Fitting a nanobody to a DUF7768 protein, swap by swap

An arginine stood out on one helix of the target, its long, positively charged side chain surrounded by greasy methionines, alanines and a leucine. It belonged to a DUF7768 domain-containing protein from unclassified Lachnospiraceae, and the binder facing it was a nanobody. Every structure and every verdict on binding here came from computation, not from experiment.

Target sequence: MKNEGRKKVVYTAQSKYYYFAKMMVAKYVLEHDAVPLNPFNNWSYFMNDMVDRELVISANASLVDLSDEIWVFGPVADGVLAEMRMGMAQGKSIRFFSLGKTYEEIQEIGIEDLTFEENVLRKEEKERLLQEFSNME

Starting nanobody: QVKLEESGGGLVQAGGSLRLSCAASGRITITYAMGWFRQTPGKERELVAAILTFNDNTHYADSVKGRFTISRDNAKSTVYLQMNSLKPEDTAVYYCAAEDFYGRWDYWGPGTQVTVSS

A model of the two together, with the target as the first chain:
């Protein structure tokens, strides 16, 4: 039995405001020879209204722990930033991708093109955020 | 759950140097970064320097770049702020703080006074 079919598992980190794009993101990851692990495919955006938010946050952190890499799609939200930081602390590769309304808008980008949601920038200086992740490549 | 204690503050002449230390204890694995803030009367605390708890990545406020250096020991429980070429404008209470993975600075030391005389 050959192990040629084993693929890396990628945590797909994305803002809840891009929930509509979760299947486009999954398609992209599959077509790039990896397995998408996206919490919005496991328990939907609405689970945050059904259980304590901390249970969902803890579950997402466990999915990050199980993944081989973190792929960040679209602007960085508060939850995405935490997932990026957890992956970095665990020594995982982190890659960044643009995200829009169409599949063709998904393209890998460099850290210099990464954007952050306004509520993240109210709390954090952008220069500090970019410096934190600049040494991974 | 994380306890922080500063030391090393005091009075120094302009152009002089001081080294602040911050000992961390408790559940330090929940911290993403440690750093130093400072506060003068009538102003909000400002971040002076930060260092990640798992690598050597550092950040400095523009007002201290080139003069201050943040570092940590190999045992990982102590963070240092080396302050060189001190100016009267650096006079403040300096606080050690710890940041979680969610960007919250929830843990603070009691503060240490640094006074730079002209």
């Amino acid at each position: 039995m050959k192990n040629e079919g084993r693929k890396k598992v990628v945590y797909t980190a994305q803002s809840k405001y891009y929930y509509f794009a979760k299947m486009m993101v999954a398609k992209y990851v599959l077509e790039h020879d990896a397995v998408p692990l996206n919490p919005f495919n496991n328990w939907s955006y609405f689970m945050n209204d059904m259980v304590d938010r901390e249970l969902v946050i803890s579950a997402n952190a466990s999915l990050v722990d199980l993944s081989d890499e973190i792929w960040v799609f679209g602007p960085v939200a508060d939850g995405v930033l935490a997932e990026m930081r957890m992956g970095m602390a665990q020594g995982k590769s982190i890659r960044f991708f643009s995200l829009g309304k169409t599949y063709e808008e998904i393209q890998e980008i460099g850290i210099e093109d990464l954007t952050f949601e306004e509520n993240v920038l109210r709390k954090e200086e952008k220069e500090r955020l970019l410096q934190e992740f600049s040494n991974m490549e | 759950q994380v306890k922080l204690e500063e030391s090393g503050g005091g009075l120094v002449q302009a152009g002089g140097s001081l080294r602040l230390s911050c000992a961390a204890s408790g559940r330090i694995t929940i911290t993403y970064a440690m750093g130093w803030f400072r506060q003068t009367p009538g102003k909000e605390r400002e971040l002076v320097a930060a260092i990640l708890t798992f690598n050597d990545n550092t950040h400095y406020a523009d007002s201290v770049k080139g003069r201050f250096t943040i570092s940590r020991d190999n045992a990982k429980s102590t963070v240092y702020l080396q302050m060189n070429s001190l100016k009267p404008e650096d006079t403040a209470v300096y606080y050690c703080a710890a940041e979680d993975f969610y960007g919250r600075w929830d843990y603070w030391g009691p503060g240490t006074q640094v006074t730079v005389s002209s």

With residues numbered sequentially along each chain, rather than by an antibody scheme, that arginine was R85. In the starting model, the nanobody's Y32 in the CDR1 loop and F101 in CDR3 lay against it, while E99 paired with its charge. CDR2 reached the target's M88, A89, R128 and Q131.

The first step was N57Q in CDR2, and the modelled interface deteriorated sharply. The asparagine had hydrogen-bonded to the backbone of the target's Q131, whereas the glutamine variant could not be placed with confidence. Glutamine carries the same amide one carbon farther out, so the extra reach may have spoiled the fit.

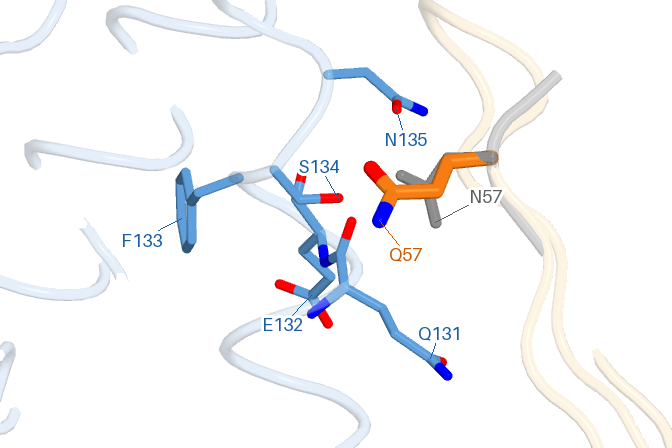
N57Q laid onto the earlier design's pose near target Q131 to N135, with the old side chain gray, the new one orange and target residues blue. The close-ups each come from a single predicted structure, whose polar contacts are dashed; a bond that most other predictions lack is treated as absent in the text.

The next step combined I30S and T31I in CDR1 with H59W in CDR2, and the result was expected to be a stronger binder. Positions 30 and 31 had no lasting contact with the target before or after. H59 had rested on the target's R128 and hydrogen-bonded to Q131. Tryptophan gave up that bond but spread across E125 and R128, while the binder's T58 gained a backbone hydrogen bond to Q131. The broader ring was a plausible cause, though no swap was tested alone. All three were carried forward in the best design so far.

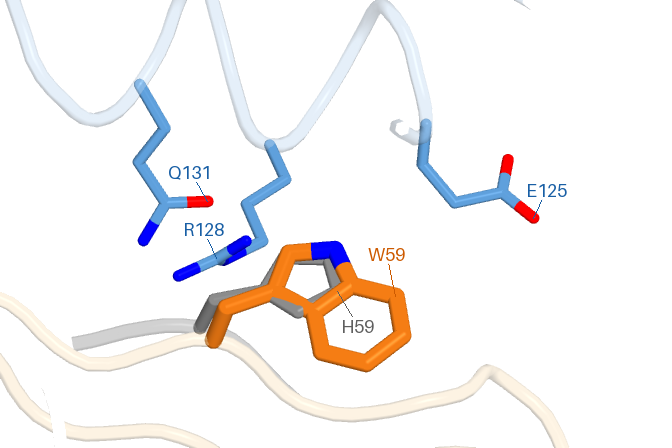
H59W with target E125, R128 and Q131.

With T29S in CDR1, the modelled interface stayed about the same. Neither threonine nor serine engaged the target consistently, so losing a methyl group probably mattered little. The swap was not kept.

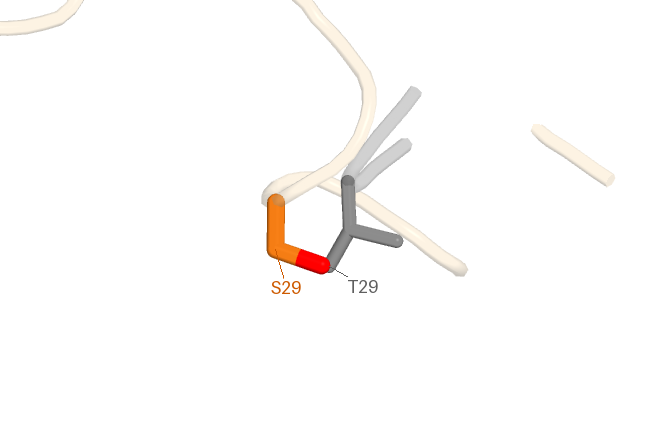
T29S, with no target residue near enough to draw.

D100E, in CDR3, was expected to make a much weaker binder. The aspartate had only grazed the target's R85, yet glutamate left the nanobody without a reliable pose. The charge was unchanged, and so faint a contact did not explain the loss.

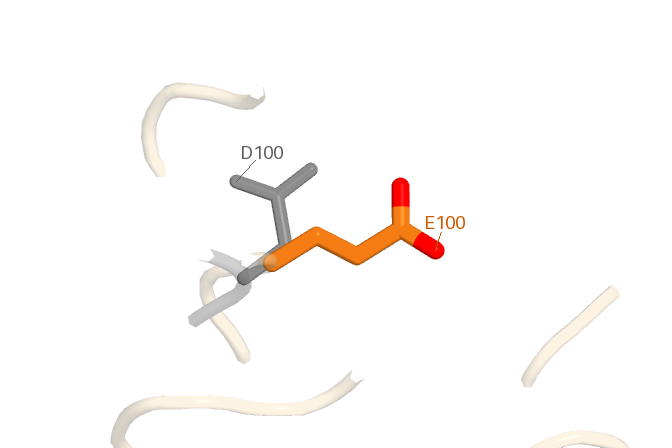
D100E, with no target residue within drawing range.

Next door came F101W, and the modelled interface improved. Phenylalanine had covered the target's R85, M86 and A89. Tryptophan retained these, reached A82 and added a backbone hydrogen bond to R85. Elsewhere, the binder's Y102 settled against G79, and its W105 hydrogen-bonded to E125. The larger ring probably covered this mostly nonpolar stretch of helix more fully. This became the best design so far.

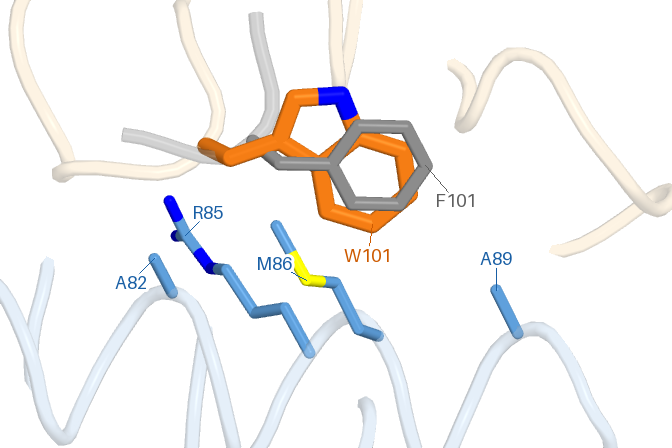
F101W with target A82, R85, M86 and A89.

On that background, D100W made the modelled interface deteriorate badly. D100 by now had a backbone hydrogen bond to the target's R85, but with tryptophan no convincing arrangement emerged. Since glutamate had also fared poorly, the short aspartate may have helped hold CDR3 in shape.

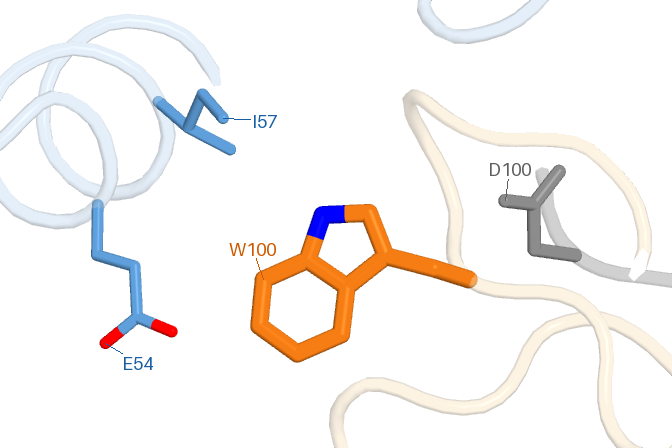
D100W with target E54 and I57.

The W101K variant was expected to be a far weaker binder. The ring that had spanned the target's A82, R85, M86 and A89 was gone, and the nanobody's placement became uncertain. Lysine probably offered too little nonpolar surface while bringing a positive charge close to R85.

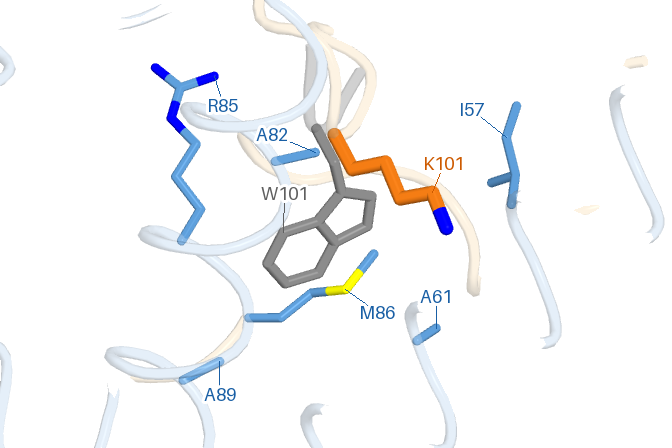
W101K laid onto the earlier design's pose, with target I57, A61, A82, R85, M86 and A89.

Farther along CDR3, R104A was expected to give a weaker binder. The arginine had formed a salt bridge with the target's D78, whereas alanine merely brushed K123. Losing that charge pair was the likely cost, and R104 stayed.

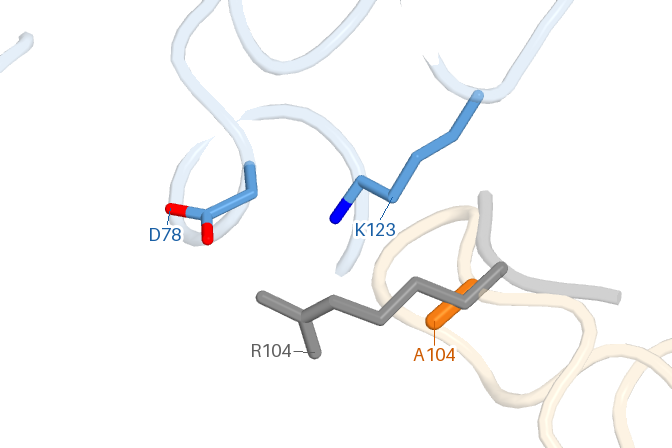
R104A with target D78 and K123.

The following step joined F54R in CDR2 with G103S and R104T in CDR3, and the modelled interface deteriorated severely. F54 had lain against the target's M88 and A89, G103 had skimmed L81, R85, V120, L121 and E125, and R104 had paired with D78. The variant had no trustworthy pose. A charge on a greasy patch, crowding at the glycine and the missing salt bridge could each have contributed.

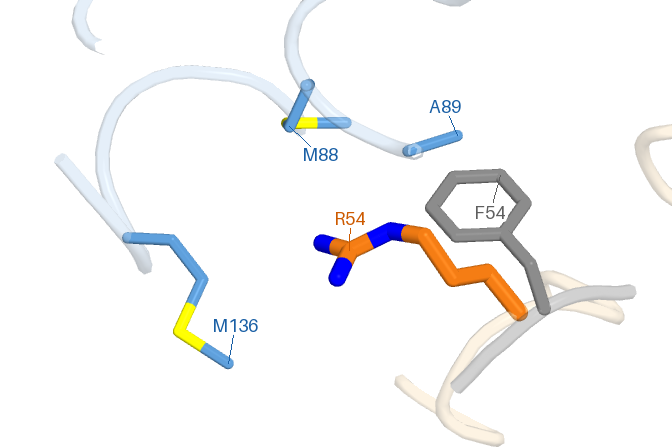
F54R with target M88, A89 and M136.

G103F, made alone, was expected to yield a much weaker binder. Phenylalanine pressed against the target's L81, R85 and L129, in a spot where glycine had made only light contact. However, the binder's W101 lost its packing with A82, Y102 came away from D78, and W105 lost its hydrogen bond to E125. The new ring apparently made room for itself by displacing its neighbours.

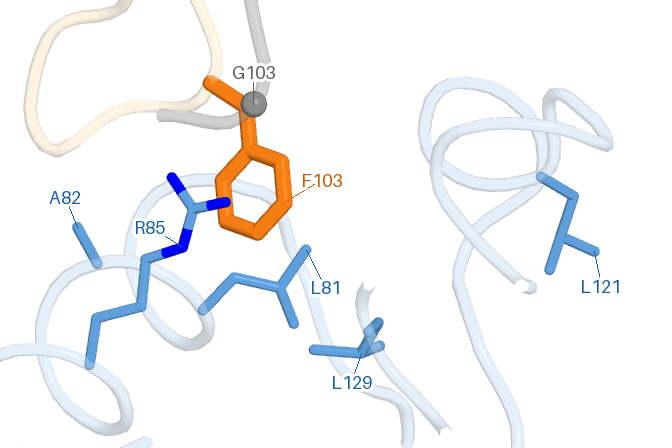
G103F with target L81, A82, R85, L121 and L129.

Y102F left the modelled interface essentially unchanged. Either ring sat against the target's I57, D78, G79 and A82, suggesting that the hydroxyl added little. The binder's R104 also ended up near the like-charged R53 of the target. The best design so far kept its tyrosine.

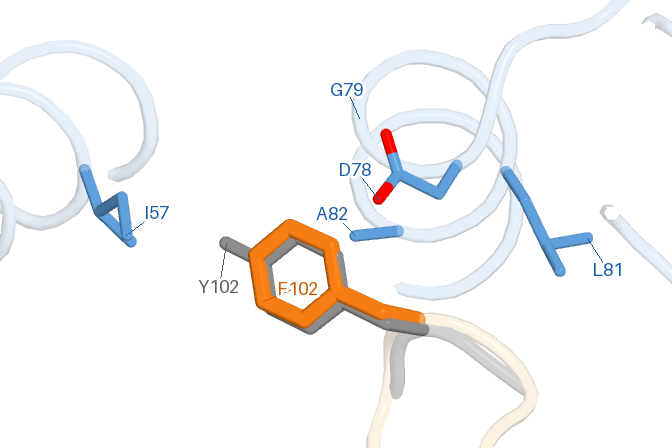
Y102F with target I57, D78, G79, L81 and A82.

Back in CDR2, the T58K variant was expected to bind about as well as the best design so far. Threonine's backbone hydrogen bond to the target's Q131 disappeared, and lysine found no regular partner. That bond therefore seemed dispensable, but the swap was not adopted.

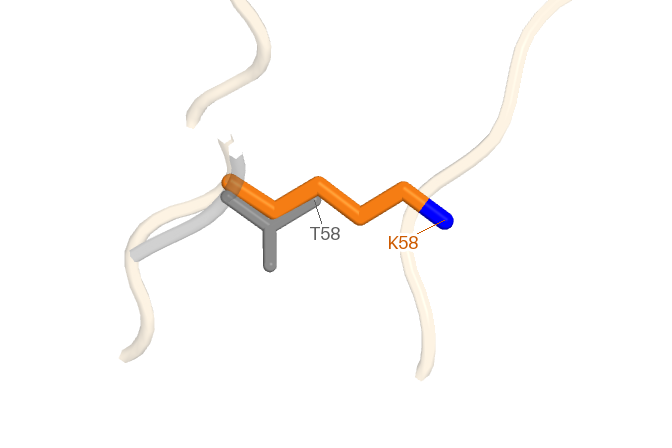
T58K, with no target residue close enough to appear.

With Y32S in CDR1, the modelled interface deteriorated steeply. Tyrosine had nestled against the target's R85, M88 and E132 and hydrogen-bonded to E132. With serine, the model could not settle on a pose. Serine has a hydroxyl too, but presumably lacked the reach and packing surface of the ring.

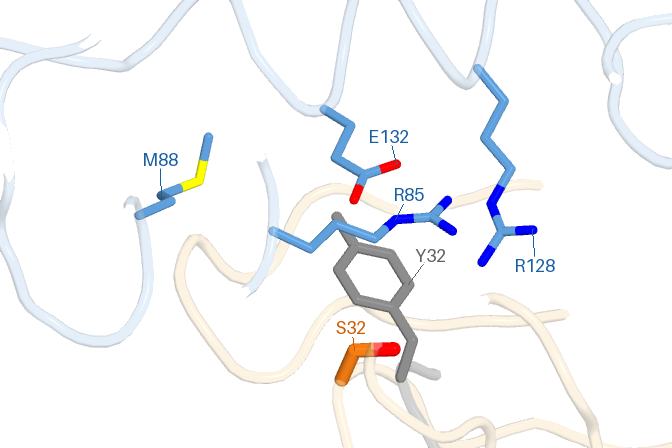
Y32S with target R85, M88, R128 and E132.

Y32K, at the same position, was also expected to be a far weaker binder. Lysine could in principle have paired with the target's E132, but no dependable complex replaced the tyrosine's contacts. Together with serine, it suggested that neither length nor a polar tip could stand in for the ring.

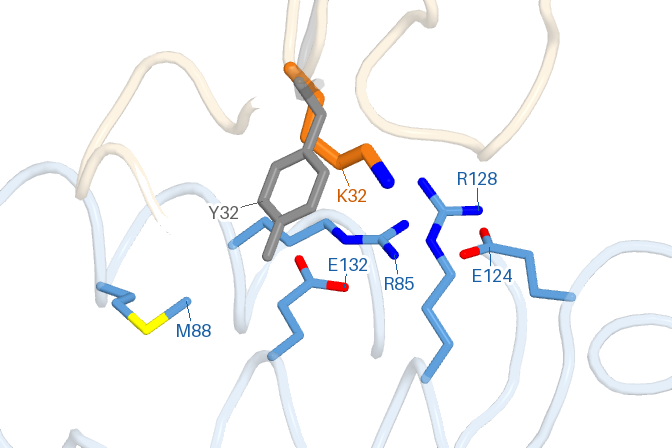
Y32K with target R85, M88, E124, R128 and E132.

Another step combined L52I in CDR2 with E99Q and Y102R in CDR3, and the modelled interface deteriorated greatly. Leucine had leaned on the target's E132, which isoleucine hardly reached. E99 had formed salt bridges with R85 and R128, while neutral glutamine only grazed E124. R102 stayed against D78 and A82 and gained a salt bridge to D78, but it left I57 and G79 and approached the target's positive R53. The pose shifted, and the binder's D100 and W105 lost their hydrogen bonds to R85 and E125, respectively. Removing E99's charge may have been costly, but the three effects could not be separated.

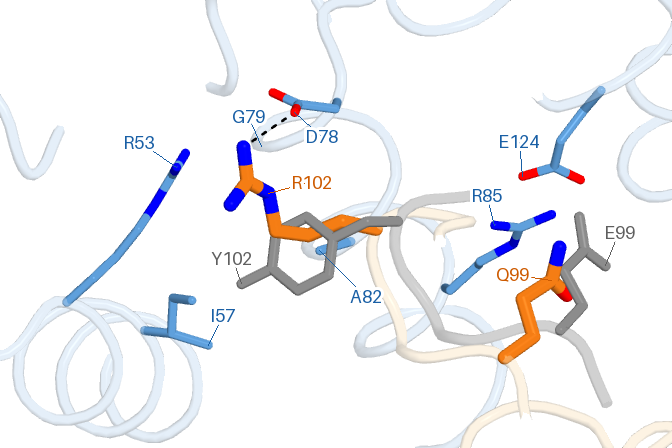
Y102R and E99Q with target R53, I57, D78, G79, A82, R85 and E124.

The best design overall carried I30S, T31I, H59W and F101W. It was expected to be a much stronger binder than the starting nanobody, although confidence in its modelled interface was only moderate.

Final nanobody: QVKLEESGGGLVQAGGSLRLSCAASGRITSIYAMGWFRQTPGKERELVAAILTFNDNTWYADSVKGRFTISRDNAKSTVYLQMNSLKPEDTAVYYCAAEDWYGRWDYWGPGTQVTVSS

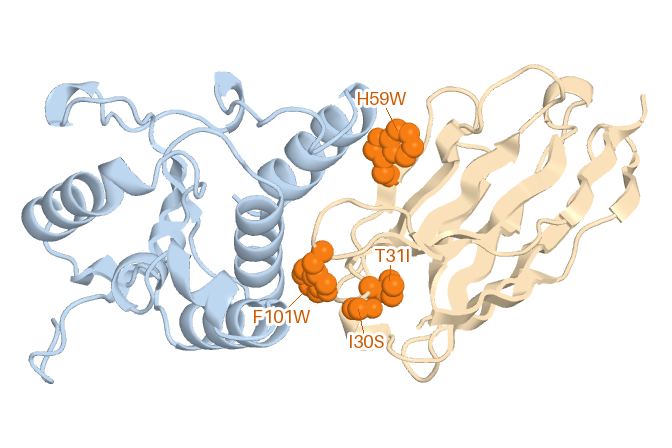
The whole final complex, with the target pale blue, the binder pale orange and side chains that differ from the start as orange spheres.

The predictions favored a binder that surrounded the target's R85 and its nonpolar neighbours with aromatic rings. The clearest cases were tyrosine at binder position 32 and tryptophan at 101, while either tyrosine or phenylalanine served at 102. Phenylalanine at 54, over M88 and A89, and tryptophan at 59, over R128, belonged to the favored design too, though they were tested only in combined swaps. Opposite charges completed the interface: the binder's R104 met D78 and, on less direct evidence, its E99 suited R85 and R128.

The predictions also favored keeping the binder's compact N57, D100 and G103, where larger replacements did much worse. The changes to avoid were adding bulk at those positions, trading interface rings for small or positively charged side chains, and removing the positive charge that faced the target's D78.